# Designing a minibinder for a Mesorhizobium antitoxin protein

The target is an antitoxin Xre/MbcA/ParS-like middle domain-containing protein from Mesorhizobium.

Target sequence: MTRSRLADVATMRLEDWAGAVAGPTYLEENLQIPRSTLHRWQKRNQVIALRRGLGRHVFPLAQFVDGRPVAGIPEVFALAKQPRLAWSWLVRPSPYLEGSVPINLLRRDLVEDVVIAARRSFYLNIGRTRESSLGAPGRTLFQQPAP

Starting minibinder: SSEEREELLREFEEVEEMFERFLKEGDGVEDEDKEYIKELFQFIKYMFGVYLEAEEGDSEEMRRFLKKAFQEMREEMEEAKRARR

Predicted starting complex, target first:
Amino acid sequence: MTRSRLADVATMRLEDWAGAVAGPTYLEENLQIPRSTLHRWQKRNQVIALRRGLGRHVFPLAQFVDGRPVAGIPEVFALAKQPRLAWSWLVRPSPYLEGSVPINLLRRDLVEDVVIAARRSFYLNIGRTRESSLGAPGRTLFQQPAP
Amino acid sequence: SSEEREELLREFEEVEEMFERFLKEGDGVEDEDKEYIKELFQFIKYMFGVYLEAEEGDSEEMRRFLKKAFQEMREEMEEAKRARR
């Protein structure tokens, strides 16, 4: 029995859901993004950085166009409140966007539509996250997560 | 499907209990690692909410995702405790 196949089934790896990711060295060498610029963008929530387990941060590549972060990331991050949740939403088809994938729309500079969809998606969960950590599902855990 | 939802709820509650214990017993765990574990739990809780509101046709994929996420959460908490120093 190979452990790598069991690990792939038993764990959620970034590459399985987040798309292509890369570390700062790759970004500096291949996208011409200096490390200081990348850190500044991260501090301002202009880019999403994800931890790979307890290791270093990696950056999903789809958020970059022409060596710069797409517009709209700060607005989505402000709603999601944390990087993993923001990126997970950005890469999944959204019913508020007729099944379109939000990051693909941001790459086309369709920011307003994406931010509106994000507000609908995160509104109830922001309130429910604060209140419902103790409740049972089906009645009080979540009111109605945005579709 | 109702039985599947009840089973997943029990699994989520187990992960939640482990997380609460992790926070209480986490002396020596790096602050950055604690914050990562909190973010991971918040992510799992959000995805569980999406599962509870999903249509029947969409729920099987989400259930498999959540089972993997629960296992990852357990492993990350143990790893963070081992990394204490």
């Amino acid at each position: 029995m190979t452990r790598s196949r069991l690990a792939d089934v038993a764990t959620m790896r970034l590459e399985d859901w987040a798309g292509a990711v890369a570390g700062p060295t790759y970004l500096e060498e291949n996208l011409q993004i200096p490390r200081s610029t990348l850190h500044r963008w991260q501090k301002r929530n202009q880019v999403i950085a994800l931890r790979r387990g307890l290791g270093r941060h990696v950056f999903p590549l789809a958020q970059f166009v022409d060596g710069r972060p797409v517009a709209g990331i700060p607005e989505v991050f402000a709603l999601a409140k944390q990087p993993r949740l923001a990126w997970s939403w950005l890469v999944r088809p959204s019913p508020y966007l007729e099944g379109s994938v939000p990051i693909n729309l941001l790459r086309r500079d369709l920011v307003e539509d994406v931010v509106i969809a994000a507000r609908r998606s995160f509104y109830l969960n922001i309130g429910r996250t604060r209140e419902s950590s103790l409740g049972a599902p089906g009645r009080t855990l979540f009111q109605q997560p945005a579709p | 499907s109702s039985e599947e939802r009840e089973e997943l709820l029990r699994e989520f509650e187990e992960v939640e209990e482990m997380f609460e214990r992790f926070l209480k017993e986490g002396d020596g765990v790096e602050d950055e690692d604690k914050e990562y574990i909190k973010e991971l739990f918040q992510f799992i809780k959000y995805m569980f909410g999406v599962y509870l509101e999903a249509e029947e046709g969409d729920s099987e994929e989400m259930r498999r995702f959540l089972k993997k996420a629960f296992q990852e959460m357990r492993e990350e908490m143990e790893e963070a405790k081992r990394a204490r120093r």

All structures and outcomes here are computed predictions, not assay results.

## Candidate 1: L9E and E76L

Problem: Binder L9 in helix 1 has no lasting target contact, and E76 in helix 3 grazes target G53 and L54. What do L9E and E76L do to the starting design, our first template?

Solution: The ranking holds about level, so the template stays. The pose shifts, L76 packs against target L6, and binder E39 stops packing on target Q82, changes that may offset each other.

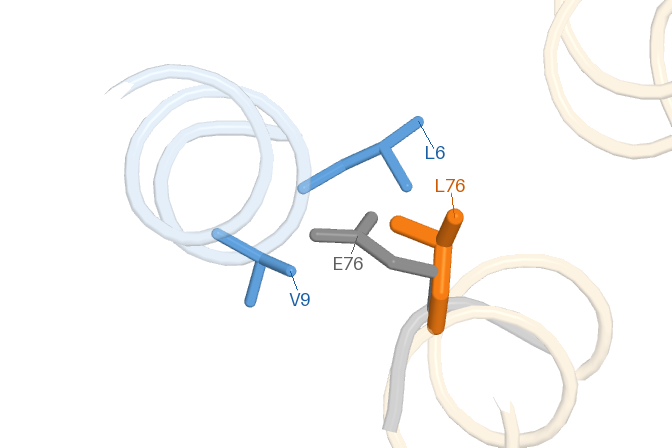
E76L near target L6 and V9, with the old side chain gray, the new one orange and target residues blue. Each close-up shows one of several predicted models, with close polar atoms joined by dashes; the text follows the consensus of the predictions, so the two can differ.

## Candidate 2: E53D

Problem: E53 in binder helix 2 brushes target Q143, Q144 and P145. Does shortening it to aspartate matter?

Solution: Predicted affinity is essentially unchanged. D53 makes no lasting contact, and binder M47 leaves target R92. The original glancing contacts probably contribute little.

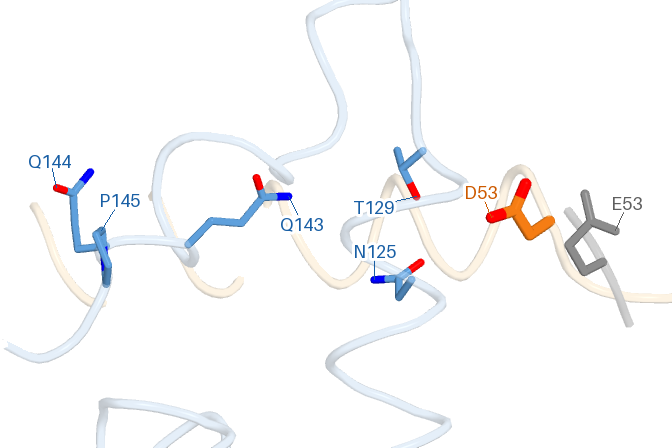
E53D with target N125, T129 and Q143 to P145.

## Candidate 3: E39F and L40M

Problem: In binder helix 2, E39 packs on target Q82 and forms a backbone hydrogen bond with it, while L40 rests on target R84. How do E39F and L40M fare?

Solution: The pair ranks worse. No reliable pose emerges, so contacts cannot explain why. Flexible methionine may fit R84 less well than leucine, but neither swap is tested alone.

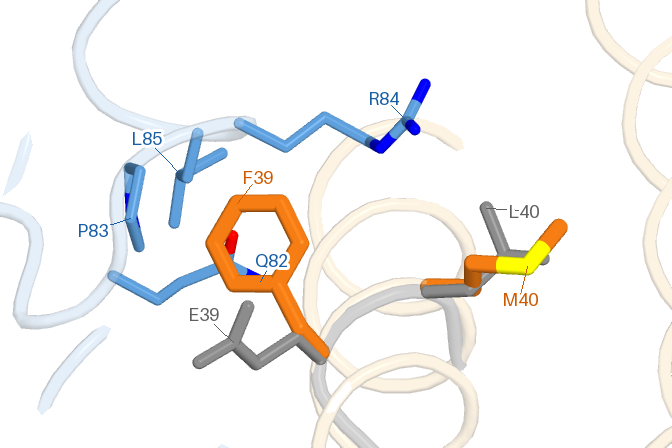
E39F and L40M overlaid on the template's pose, with target Q82 to L85.

## Candidate 4: E39I and K45Y

Problem: Binder E39 meets target Q82, and K45, also in helix 2, lies against target F142. What follows from E39I and K45Y?

Solution: The calculation has no clear preference. I39 keeps both kinds of contact with Q82, suggesting that glutamate's charge is dispensable, while Y45 loses F142. Binder F43 and A69 leave target M12, but F65 reaches target W17 and E72 pairs with target R84.

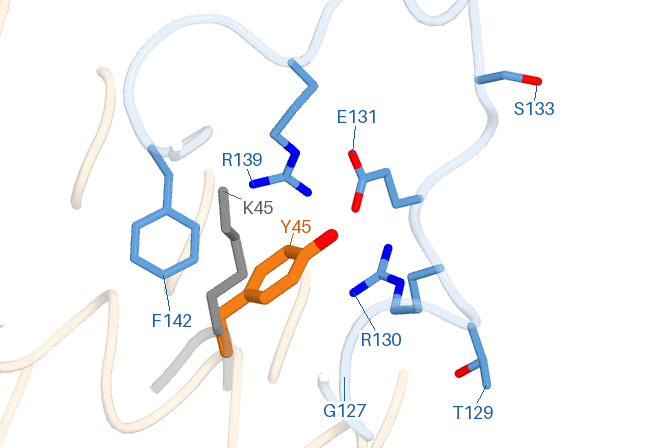
K45Y with target residues including R130, R139 and F142.

## Candidate 5: L9F and E32P

Problem: Binder L9 has no regular target partner, while E32 in helix 2 forms a backbone hydrogen bond with target R51. What happens with L9F and E32P?

Solution: Predicted affinity is far lower, and the pose is uncertain. Proline restricts the backbone and could distort the approach to R51, though phenylalanine might also disturb the binder's fold.

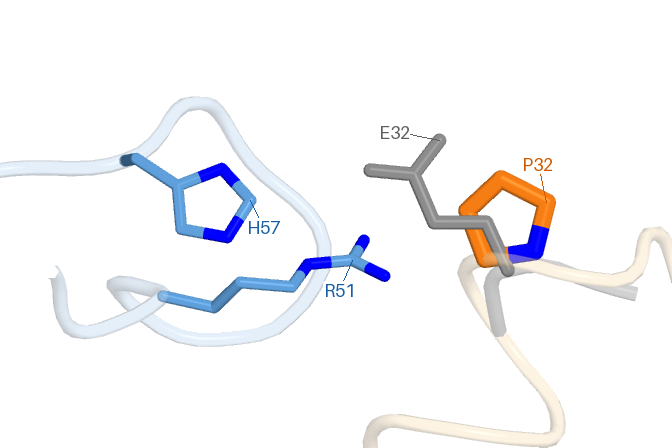
E32P overlaid on the template's pose, with target R51 and H57.

## Candidate 6: E32K and Y36A

Problem: Binder E32 hydrogen-bonds to target R51, and Y36, a turn along helix 2, covers target R51, G53 and L54. How are E32K and Y36A received?

Solution: The calculation disfavors them and finds no dependable pose. Removing the ring plausibly sacrifices packing, and lysine may repel R51, but the two effects cannot be separated.

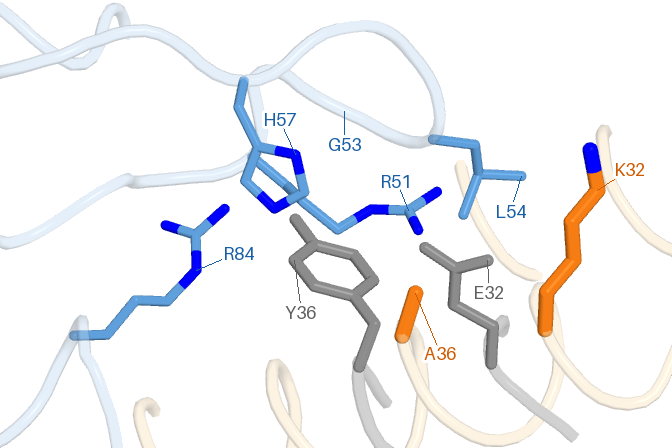
Y36A and E32K with target R51, G53, L54, H57 and R84.

## Candidate 7: D33Q

Problem: D33 in binder helix 2 forms a salt bridge with target R51 and packs on target L54. What does neutral glutamine do here?

Solution: The candidate ranks about the same. Q33 loses the bridge and only skims L54, while binder F65 gains target W17. Either the bridge is worth little or the new packing compensates.

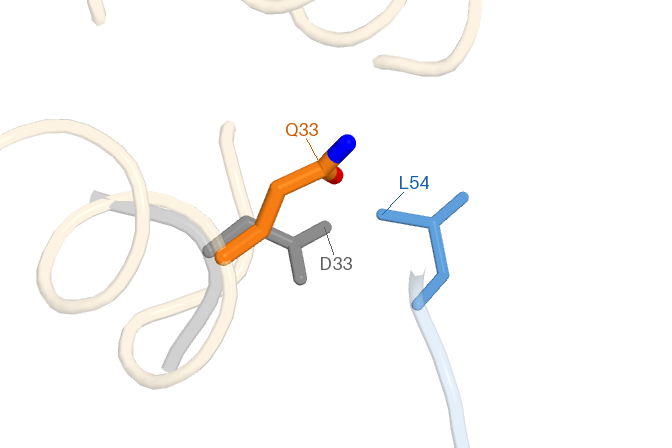
D33Q beside target L54.

## Candidate 8: E76N

Problem: Binder E76 only grazes target G53 and L54. How does the shorter, uncharged asparagine compare?

Solution: E76N is predicted to stabilize the complex and joins the template. N76 packs on L54, and in the shifted pose binder F65 meets target W17, K68 meets target M12, and E72 forms a salt bridge with target R84. A small polar residue may let helix 3 settle better; leucine, also uncharged, brought no gain alongside L9E.

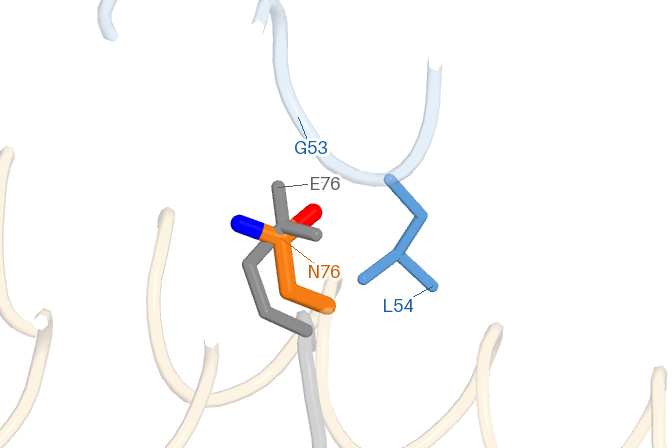
E76N with target G53 and L54.

## Candidate 9: E72A

Problem: E72 in binder helix 3 now pairs with target R84. What is the effect of trimming it to alanine?

Solution: Predicted affinity is lower. A72 just reaches target V9. Binder K68 and N76 lose their packing, although F43 gains target W17. The glutamate probably helps position helix 3 against this arginine-rich surface.

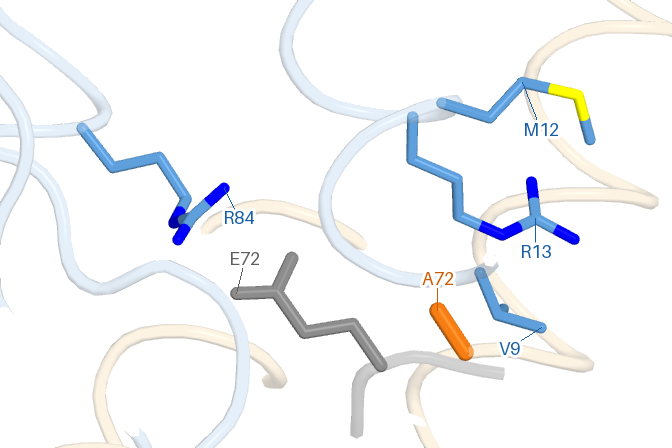
E72A with target V9, M12, R13 and R84.

## Candidate 10: L9R and E53R

Problem: Binder L9 lacks a target partner, and E53 brushes target Q143. What comes of L9R and E53R?

Solution: This pair ranks better, and both swaps are carried forward. R9 makes no lasting contact, R53 lightly touches target L124, N125 and R128, and binder N76 stops packing on target L54. These contacts do not explain the gain.

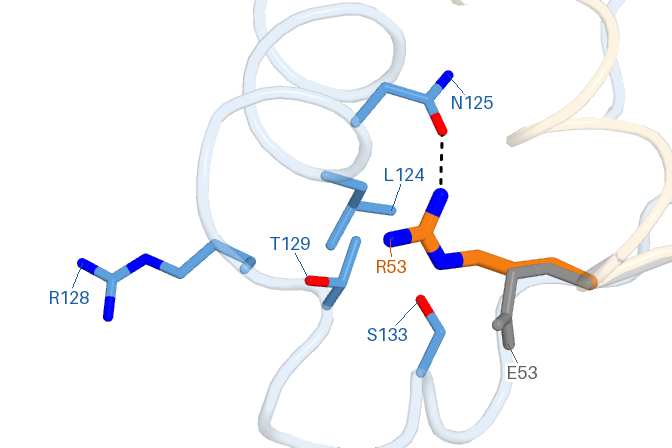
E53R with target L124, N125, R128, T129 and S133.

## Candidate 11: D33N and F43V

Problem: Binder D33 contacts target R51 and L54, while F43 in helix 2 packs on target R84, L85 and S88. Where do D33N and F43V leave the design?

Solution: They are predicted to destabilize the complex greatly. N33 keeps L54 and trades the R51 salt bridge for a hydrogen bond. V43 keeps R84 and L85 but loses S88. Since D33Q was tolerated, losing the broad aromatic ring is the likelier cause.

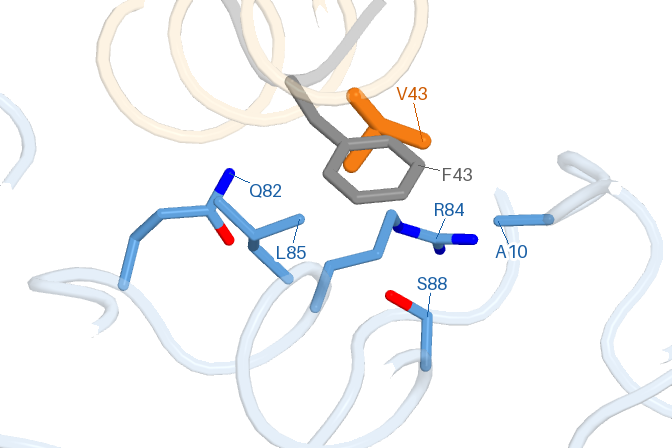
F43V with target A10, Q82, R84, L85 and S88.

## Candidate 12: A69Q and A83R

Problem: In binder helix 3, A69 packs on target M12, and A83 has no steady contact. How does the design respond to A69Q and A83R?

Solution: Predicted affinity is higher, and the template takes both. Q69 skims target M12, W17 and R84. R83 packs on target L54 and hydrogen-bonds to its backbone, which may outweigh the like charge of nearby target R51. Neither swap can be credited alone.

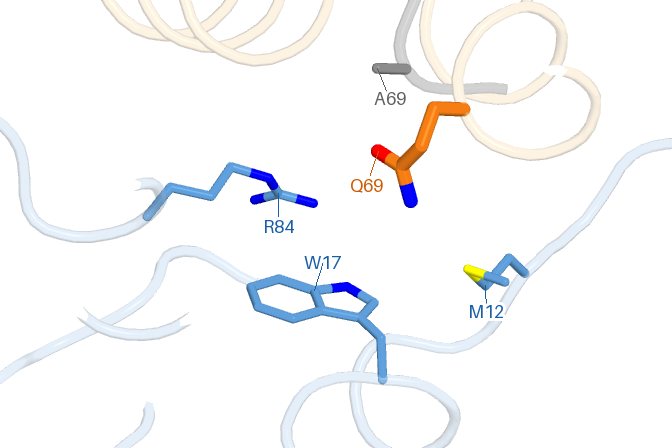
A69Q with target M12, W17 and R84.

## Candidate 13: E39Y and Y46A

Problem: Binder E39 retains its backbone bond with target Q82, and Y46 in helix 2 packs on target L85, F122 and N125. What do E39Y and Y46A change?

Solution: The ranking hardly moves, and neither is kept. Y39 packs along target Q82 to R84 and bonds to the R84 backbone, while A46 retains only L85. Binder M62 and Q69 gain contacts, but E32 and D33 lose their bonds to target R51, so gains and losses may cancel.

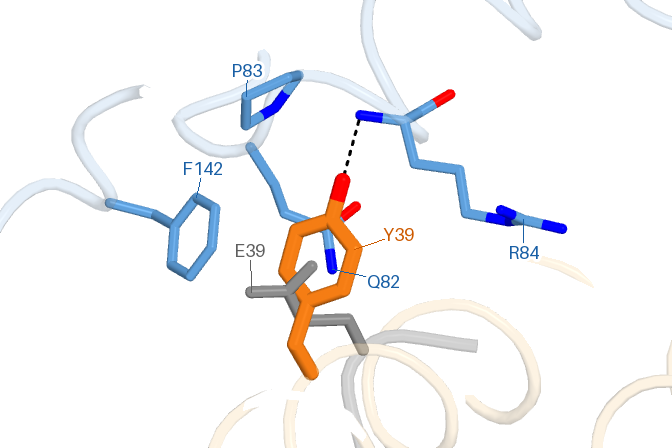
E39Y with target Q82, P83, R84 and F142.

## Candidate 14: E75A and A80T

Problem: In binder helix 3, E75 grazes target L6 and A80 grazes target L54. Do E75A and A80T make a difference?

Solution: Predicted affinity stays about even, leaving the template as it is. A75 has no lasting contact, and T80 packs on L54. That extra packing seems to offer little net benefit.

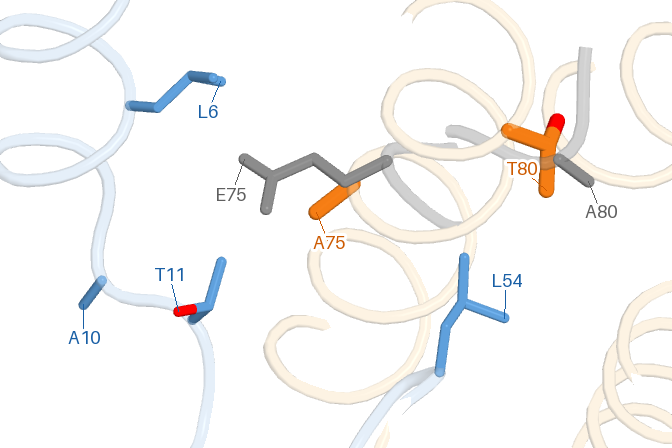
E75A and A80T with target L6, A10, T11 and L54.

## Candidate 15: Y46S and G49E

Problem: Binder Y46 lies on target L85, F122 and N125, while nearby G49 has no regular partner. What results from Y46S and G49E?

Solution: The calculation favors the pair, which enters the template. S46 keeps only L85, and E49 makes no steady contact. Binder M62 now packs on target R92 and E75 pairs with target R13, as F65 and K68 leave target M12. Replacing glycine may steady helix 2. A smaller residue 46 may permit the shift, though alanine there brought no gain alongside E39Y.

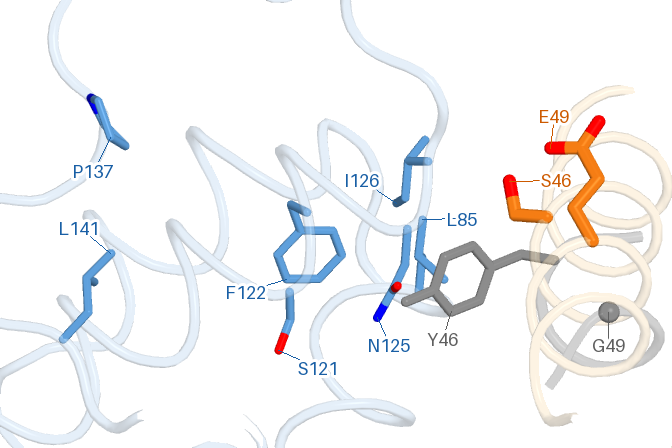
Y46S and G49E with target residues including L85, F122 and N125.

## Candidate 16: F65W and Q71Y

Problem: In binder helix 3, F65 packs on target W17, and Q71 brushes target R13. How do the larger F65W and Q71Y perform?

Solution: The candidate ranks worse and is set aside. W65 packs on target M12 and W17, Y71 on target A10, and binder K68 regains M12. However, the M62 contact with target R92, the E75 bridge to target R13 and the E39 packing on target Q82 disappear. The added bulk probably pulls the binder into a less favorable pose.

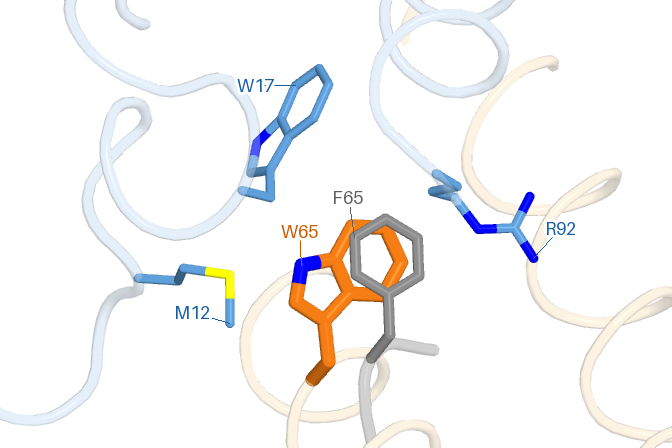
F65W with target M12, W17 and R92.

## The final design

The best design is candidate 15, which carries L9R, Y46S, G49E, E53R, A69Q, E76N and A83R. It ranks far better than the start, and its interface is predicted with confidence.

Final sequence: SSEEREELRREFEEVEEMFERFLKEGDGVEDEDKEYIKELFQFIKSMFEVYLRAEEGDSEEMRRFLKKQFQEMRENMEEAKRRRR

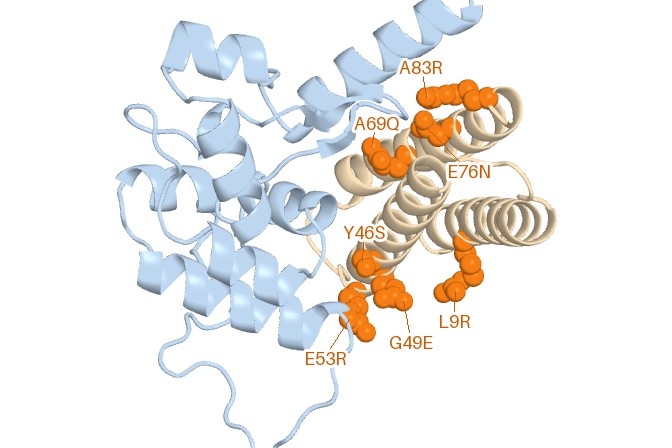
The final complex, with the target pale blue, the binder pale orange and changed side chains as orange spheres.

## What this target wants

The predictions favor broad packing from binder helix 2: aromatic Y36 over target R51, G53, L54 and R84, leucine at 40 against R84, and aromatic F43 across R84, L85 and S88. Support for each comes from paired swaps. Positions 33 and 39 are more forgiving, and 46 can be small.

Helix 3 places acidic residues beside target arginines, with E61 bridging to R92, E75 bridging to R13, and E72 packing on R13. Only E72's value was tested alone, while it still paired with R84. Binder M47 and M62 pack on target R92, and F65 on target W17. Asparagine is favored at 76, and binder R53 and R83 hydrogen-bond to the target backbone at L124 and L54.

The calculations argue against trimming E72 and, less directly, against shrinking Y36 or F43, putting proline at 32, or enlarging 65 and 71 together. A new contact is best judged by what the whole interface gains and loses with it.